Interviewer: The target is a lipoyl-binding domain-containing protein from Bacillales: MFEEMITSPYNGVIQQVLIKEKTRIYEWEPLFLIKSEAGELLSVKMGVSGEIQSLEVQEGDNVVPGMVLAYVKEELVVSACD

The starting binder is a nanobody, numbered sequentially rather than by an antibody scheme: ELQLVESGGGLVQAGGSLTVSCAASGSIANLFLMGWSRQAPGKERELVADITINGRIKYADTVKGRFTISRDNAKNTLYLQMNSLKPEDTAMYYCAALRDAGDGDKVNLYWGQGTQVTVSG

A model of the two together, with the target as the first chain:
Amino acid sequence: MFEEMITSPYNGVIQQVLIKEKTRIYEWEPLFLIKSEAGELLSVKMGVSGEIQSLEVQEGDNVVPGMVLAYVKEELVVSACD
Amino acid sequence: ELQLVESGGGLVQAGGSLTVSCAASGSIANLFLMGWSRQAPGKERELVADITINGRIKYADTVKGRFTISRDNAKNTLYLQMNSLKPEDTAMYYCAALRDAGDGDKVNLYWGQGTQVTVSG
Repeated sequence: MFEEMITSPYNGVIQQVLIKEKTRIYEWEPLFLIKSEAGELLSVKMGVSGEIQSLEVQEGDNVVPGMVLAYVKEELVVSACD
Repeated sequence: ELQLVESGGGLVQAGGSLTVSCAASGSIANLFLMGWSRQAPGKERELVADITINGRIKYADTVKGRFTISRDNAKNTLYLQMNSLKPEDTAMYYCAALRDAGDGDKVNLYWGQGTQVTVSG
């Protein structure tokens, strides 16, 4: 079983959580929006698909690089066409 | 630059229904996400519903079962059908859209000016 951490690459604030526990995510889908210290809006994406196991943050939380945002159970990719 | 214009707000009695619309100045087919947020007087803006480019829909718990988000890519329009309205749904409703900036993780966020929904009774 592959459980992976979705971590923040940025210092900032969770602007929006785009996913929900126990829902499927697809490769490169935007998962979180973080407003950076510089005021830029940045998406957090992963190159895997799978199911969100737990959310560790909510909108408005401060985040730092490496902070865990969620856990995902990775699965074999079943993707749409390119 | 993408422009978003909301319409369809107004005064409605509790238990009633209302549909608000968000017209985009360009194609919405390429947008990462579109959604509705609302802000009541004295409160922070909160997510109501969104829909991703892949069609995944999320609703706030407070509106599940009552509100339905949809989009029409041919008309470049996002909709929010609101049923069983309650006084606590009174707020300014904002349309938002996310466009991939084409530069790593950078995303451009666009907001409309909002449409007022007032639920009385």

Where do they meet?

Designer: The binder's CDR3 pairs backbone to backbone with the target strand carrying Leu41 and Ser43. CDR1 rests on target Pro30, and CDR2 makes polar contacts with target Gln16, Val17, Arg24 and Glu29. All structures and effects here are computed, not measured.

Interviewer: D50G removes a CDR2 aspartate that hydrogen-bonds to target Gln16. Is binding diminished?

Designer: No, it is predicted to be undiminished. Glycine makes no steady contact, while binder Arg56 gains a hydrogen bond to target Thr23. The aspartate seems dispensable, but the starting design stays.

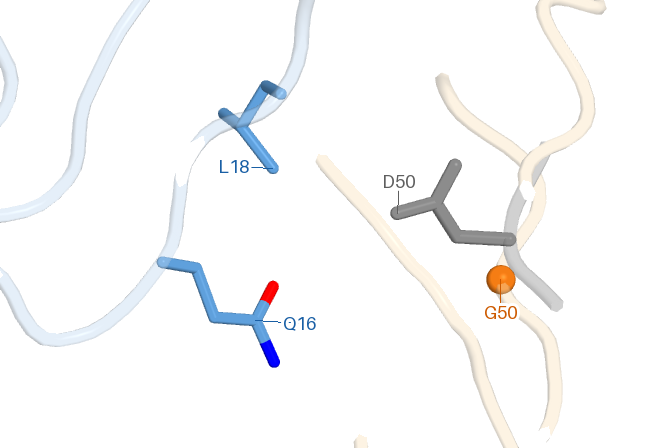
D50G beside target Gln16 and Leu18, with the old side chain gray, the new orange and target residues blue. Throughout, dashed lines are the polar contacts of just the one model drawn; only those that persist from model to model count as bonds in the text.

Interviewer: In CDR3, Asp105 hydrogen-bonds to target Tyr10, and Lys106 forms a salt bridge with target Glu40. How do D105G and K106R affect the favourability of binding?

Designer: It is essentially unaffected in the model. Both interactions go, but the backbone bonds to target Ser43 survive, and binder Gly104 bonds to Tyr10, perhaps compensating.

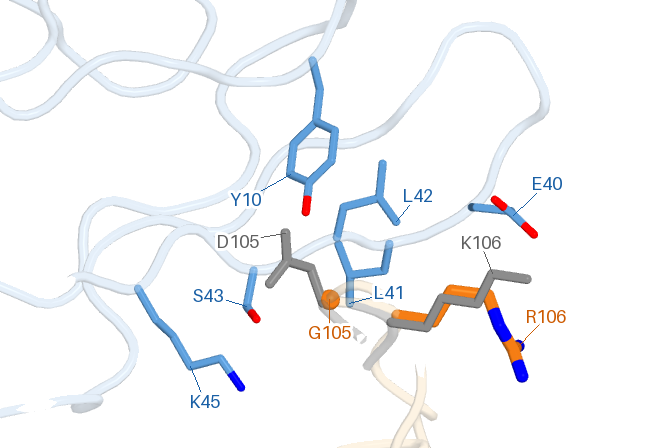
D105G and K106R near target Tyr10, Glu40 and Ser43.

Interviewer: D105Q alone replaces that same aspartate. Which binds more strongly, this mutant or the start?

Designer: Neither; they are predicted to be equivalent. Glutamine loses target Tyr10 but keeps the backbone bonds to Ser43, suggesting that the main chain matters more here.

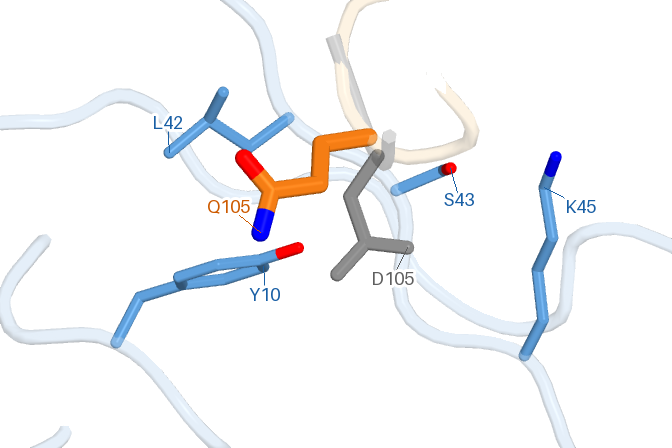
D105Q near target Tyr10 and Ser43.

Interviewer: Binder Arg56 bridges to target Glu29, Asp105 meets target Tyr10, and Val107 lies against target Ser43. Characterise R56Y, D105V and V107H together.

Designer: Unfavourable: predicted binding suffers. The model finds no reliable placement, so contacts cannot tell us which edit is responsible.

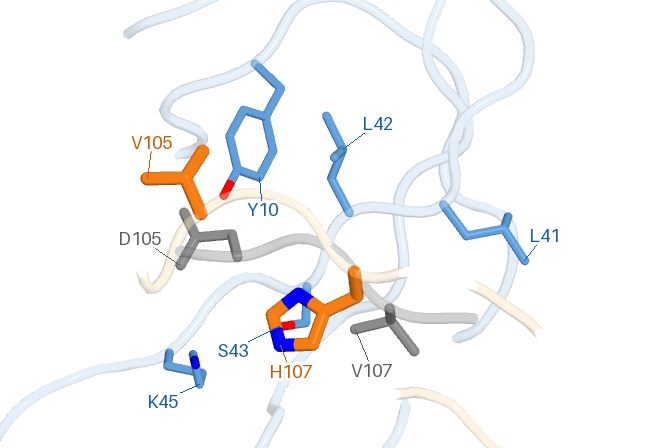
D105V and V107H near target Tyr10, Leu41 and Ser43.

Interviewer: Binder Asp50 bonds to target Gln16, while CDR3's Leu98 and Leu109 touch target Leu33 and Leu41, respectively. Do D50I, L98Y and L109E make association less stable?

Designer: No, modelled association becomes more stable, and all three carry forward. Tyr98 spans both target leucines, Glu109 keeps Leu41 and hydrogen-bonds to target Gln15, and Ile50 only grazes the surface. The added CDR3 contacts may explain the gain.

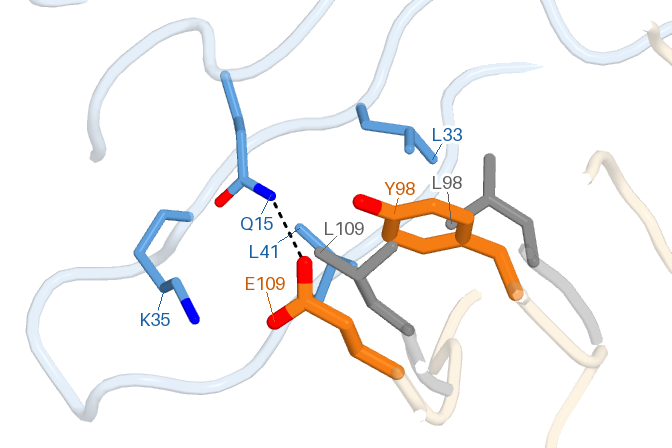
L98Y and L109E near target Gln15, Leu33 and Leu41.

Interviewer: CDR2's Asn54 brushes target Glu29, and binder Val107 sits against target Leu41 and Ser43. How would you categorise N54E with V107Y?

Designer: Strongly affinity-reducing, by prediction, with no dependable pose. Glutamate may repel Glu29, and tyrosine may crowd the strand.

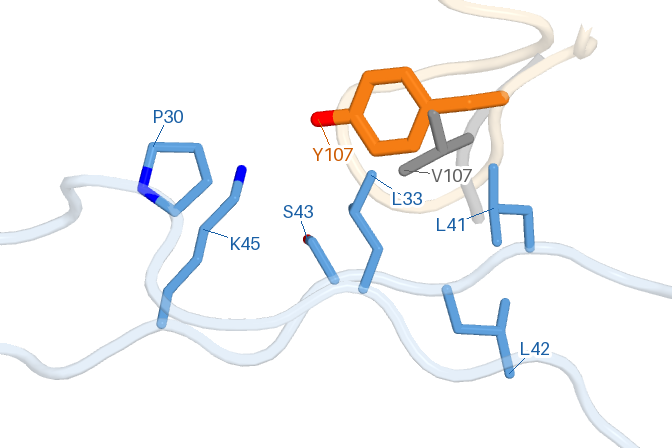
V107Y near target Leu33, Leu41 and Ser43.

Interviewer: K106R alone replaces the lysine paired with target Glu40. Is binding diminished?

Designer: No, predicted binding holds level. Arginine keeps the salt bridge and touches target Leu42, though binder Asp105 loses a backbone bond to target Ser43. Lysine stays.

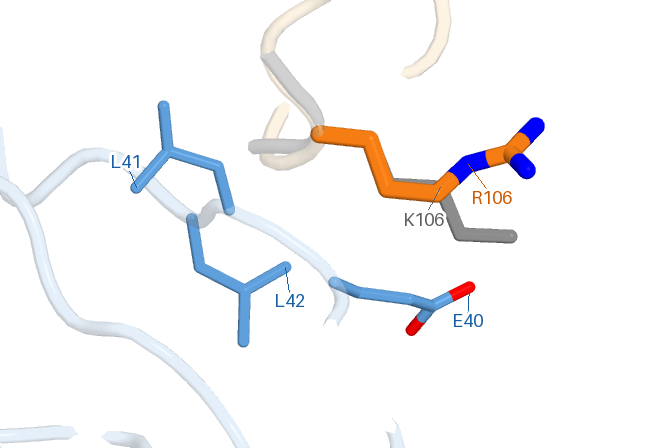
K106R beside target Glu40 and Leu42.

Interviewer: In CDR1, Phe32 covers target Pro30 and nearby residues, and binder Leu33 touches target Leu18. How is binding affected by F32L and L33R, plus V107I at the strand pairing?

Designer: Its computed favourability drops sharply, and no convincing pose emerges. A charge against hydrophobic Leu18 could be costly, though the edits are not separated.

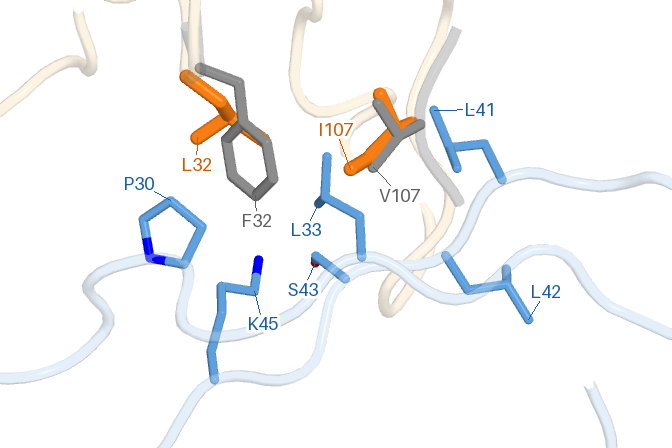
V107I and F32L near target Pro30, Leu41 and Ser43.

Interviewer: F32I changes that same phenylalanine, and N54Y the asparagine skimming target Glu29. Rank this mutant against the best design so far.

Designer: The mutant is predicted to bind more strongly, so both edits are kept. Ile32 touches only target Pro30, while Tyr54 lies across target Tyr26, Glu29 and Pro30. Broader coverage of that loop may help.

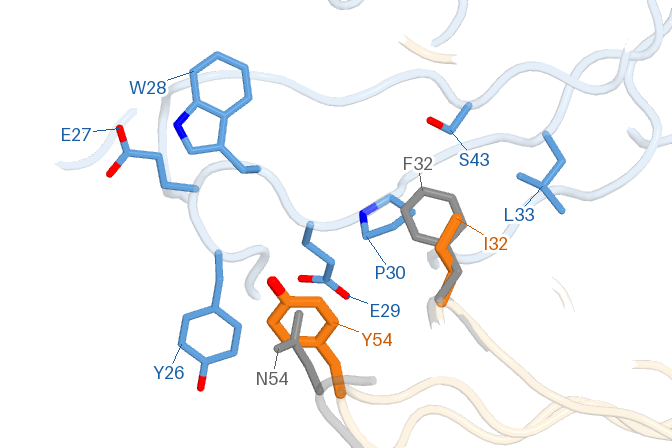
N54Y and F32I near target Tyr26, Glu29 and Pro30.

Interviewer: Binder Leu33 and Tyr98 touch target Leu18 and Leu41, while binder Arg56 and Lys58 pair with target Glu29 and Glu59. Characterise L33V, R56I, K58H and Y98P.

Designer: Very unfavourable: predicted binding suffers badly, and the placement becomes uncertain. Removing positive charges that face glutamates is a plausible cause, and proline may distort CDR3.

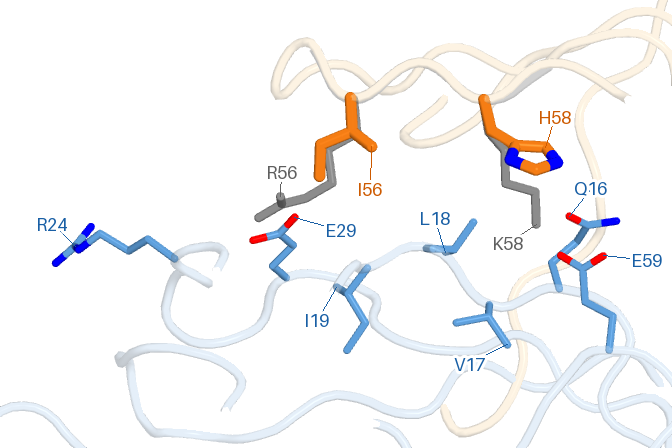
R56I and K58H, laid onto the earlier design's pose, near target Gln16, Glu29 and Glu59.

Interviewer: Binder Ile32 and Tyr54 share the target's Pro30 loop, Lys106 meets target Glu40, and CDR3's Gly102 has no steady partner. Do I32F, Y54E, G102P and K106R destabilise association?

Designer: Yes, it becomes less stable in the model. Glu54 touches only the like-charged target Glu29, and binder Lys58 loses its bond to target Gln16. Either could contribute.

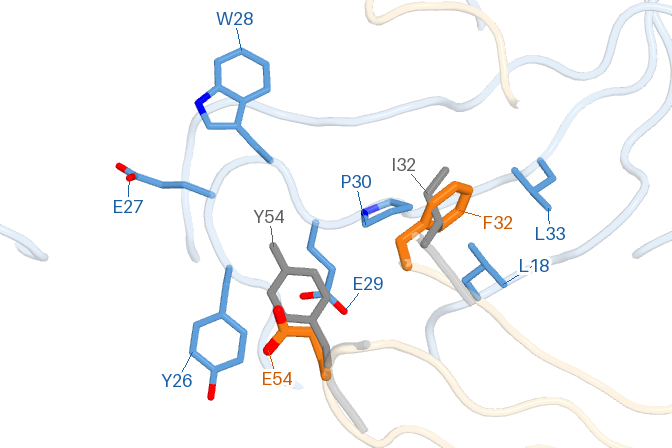
Y54E and I32F near target Tyr26, Glu29 and Pro30.

Interviewer: Categorise I32V with L33V, which shorten the binder side chains on target Pro30 and Leu18.

Designer: Affinity-reducing, as computed. Both contacts persist, though valines may fill the space less well. Target Gln16 also trades its bond with binder Lys58 for one with Tyr98, so the cause is unclear.

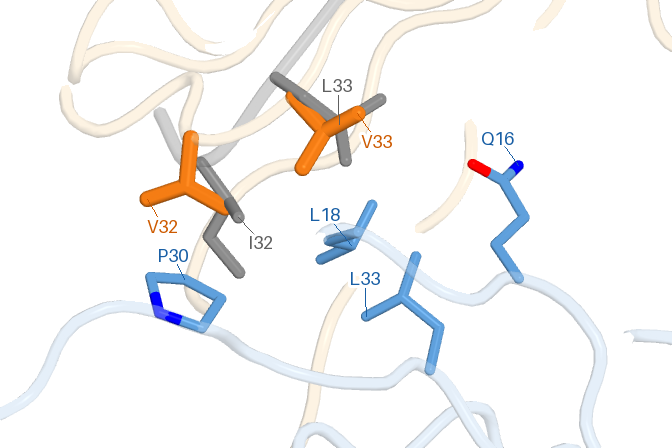
L33V and I32V near target Leu18 and Pro30.

Interviewer: I32F, Y54G and K106R again alter the residues on the target's Pro30 loop and Glu40. Is binding diminished?

Designer: Yes, predicted binding is diminished. Phe32 touches more residues and Arg106 keeps the salt bridge, but Gly54 loses hold of the loop, which may be the cost. Binder Lys64 also nears the like-charged target Lys20.

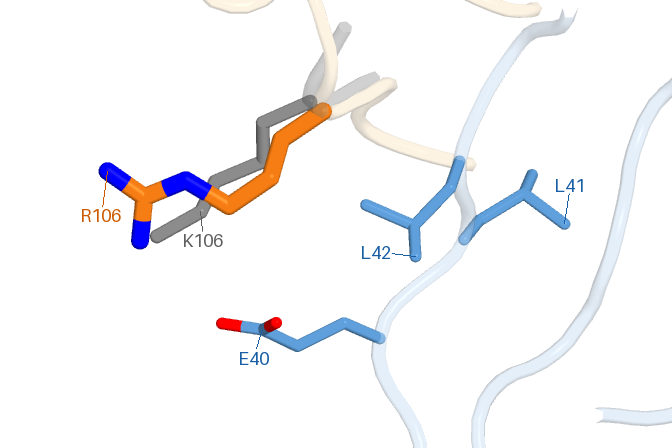
K106R near target Glu40, Leu41 and Leu42.

Interviewer: K106H replaces the lysine bridging to target Glu40. What happens to the favourability of binding?

Designer: It is predicted to stay about the same, and lysine remains. Histidine hydrogen-bonds to Glu40 and leans on target Leu42, so a full charge seems unnecessary.

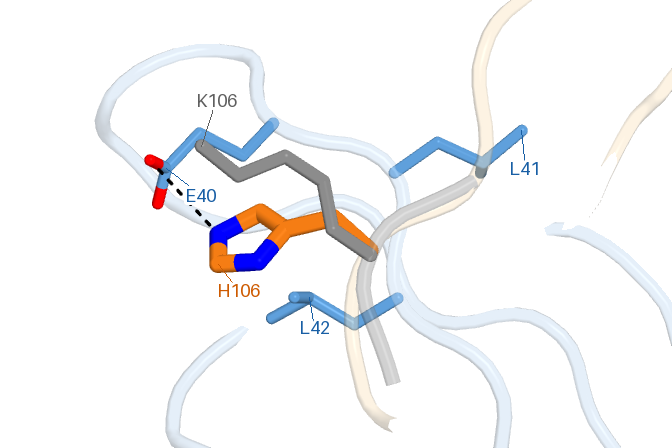
K106H beside target Glu40 and Leu42.

Interviewer: Y54F takes the hydroxyl off the ring covering target Tyr26, Glu29 and Pro30. Does this mutant or the best design so far bind more strongly?

Designer: Neither; they look equivalent in the model. Phenylalanine covers the same residues, suggesting the hydroxyl adds little. Tyrosine stays.

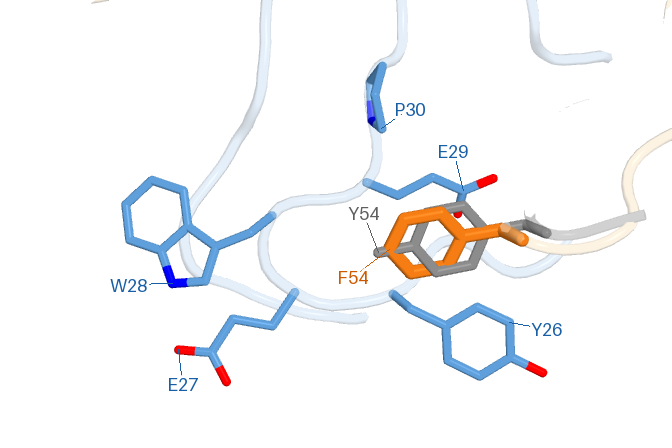
Y54F near target Tyr26, Glu29 and Pro30.

Interviewer: Binder Arg56 holds target Glu29 and the Arg24 backbone, and binder Val107 lines the target strand. Characterise R56A with V107Y.

Designer: Highly unfavourable for predicted binding, with no trustworthy pose. Alanine cannot make arginine's bonds, and tyrosine may be too bulky.

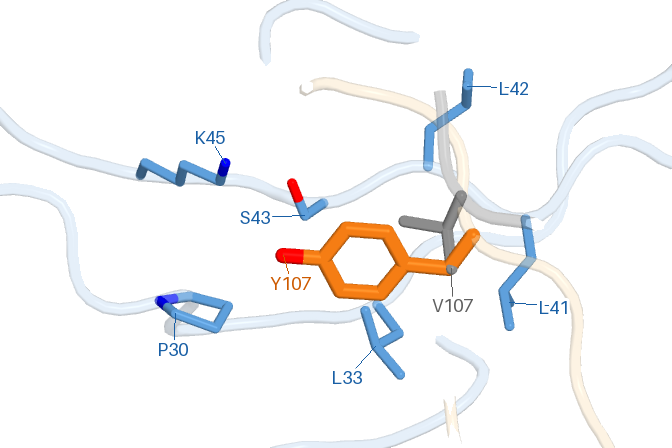
V107Y near target Leu41, Leu42 and Ser43.

Interviewer: In CDR3, Tyr98 touches target Leu41, Gly104 grazes target Lys45, and Asp105 bonds to target Tyr10 and Ser43. Do Y98H, G104A and D105E make association less stable?

Designer: Yes, much less stable, by prediction. His98 still makes contact, but Glu105 loses the Tyr10 hydrogen bond and a backbone bond to Ser43. Each loss is tolerated in other mutants, so the contacts hardly explain so large a drop.

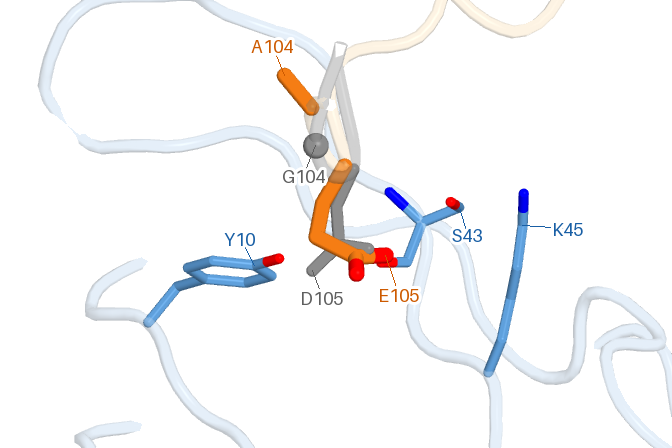
D105E and G104A near target Tyr10, Ser43 and Lys45.

Interviewer: Categorise I50D, restoring aspartate where isoleucine scarcely reaches target Gln16 and Leu18.

Designer: Affinity-enhancing in the prediction, and it carries forward. Asp50 itself only brushes Gln16, but binder Arg56 gains a bond to the Leu18 backbone, and binder Ile57's backbone bonds to target Lys20. Removing a bulky hydrophobic group may let CDR2 settle better.

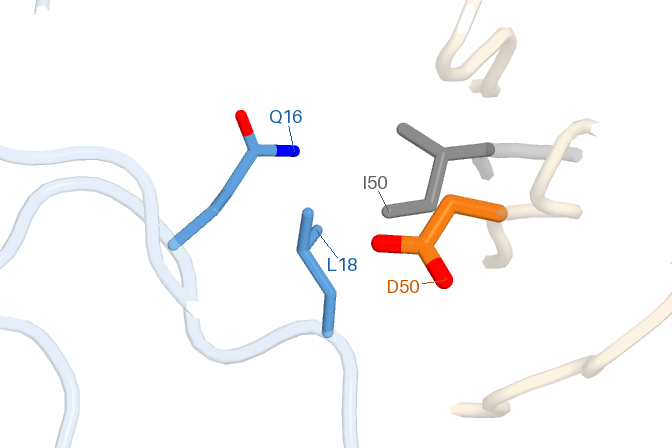
I50D beside target Gln16 and Leu18.

Interviewer: Besides those contacts of Asp50 and Ile57, binder Tyr54 touches target Tyr26 and Glu29, and binder Tyr98 meets target Gln16, Leu33 and Leu41. Is binding diminished by D50G, Y54N, I57M and Y98N?

Designer: No; predicted binding is enhanced, and all four are kept. Asn54 hydrogen-bonds to target Glu29 and Asn98 touches target Leu33, while Gly50 and Met57 make little or no contact. Binder Lys58 regains target Gln16 and binder Val107 packs more widely, although Glu109 loses target Gln15. Smaller side chains may allow a closer fit, but no single edit can take the credit.

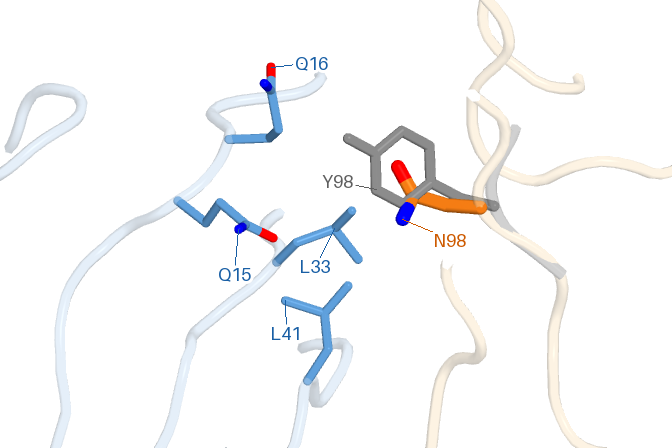
Y98N near target Gln16, Leu33 and Leu41.

Interviewer: Which design is best overall?

Designer: That one, predicted to bind far better than the start, from which it differs by F32I, D50G, I57M, L98N and L109E: ELQLVESGGGLVQAGGSLTVSCAASGSIANLILMGWSRQAPGKERELVAGITINGRMKYADTVKGRFTISRDNAKNTLYLQMNSLKPEDTAMYYCAANRDAGDGDKVNEYWGQGTQVTVSG

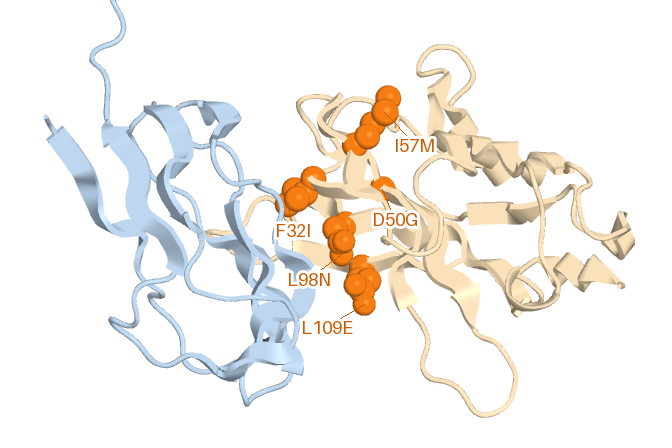
The final complex, with the target pale blue, the binder pale orange and side chains that differ from the start as orange spheres.

Interviewer: What does this target want from a binder?

Designer: The predictions favour CDR3 backbone pairing through positions 105 and 107 to target Ser43 and Leu41, with a compact valine at 107. They favour binder Arg56 and Lys58 facing target Glu29 and Glu59, and hydrophobic Ile32 and Leu33 on target Pro30 and Leu18. Binder position 54 accepts an aromatic ring or asparagine, depending on its neighbours, and 106 tolerates lysine, arginine or histidine.

On the binder, they disfavour isoleucine at 50 and shortening both 32 and 33. Every mutant that replaces Val107 or Arg56, or puts glutamate or glycine at 54, also fares worse, though always alongside other edits.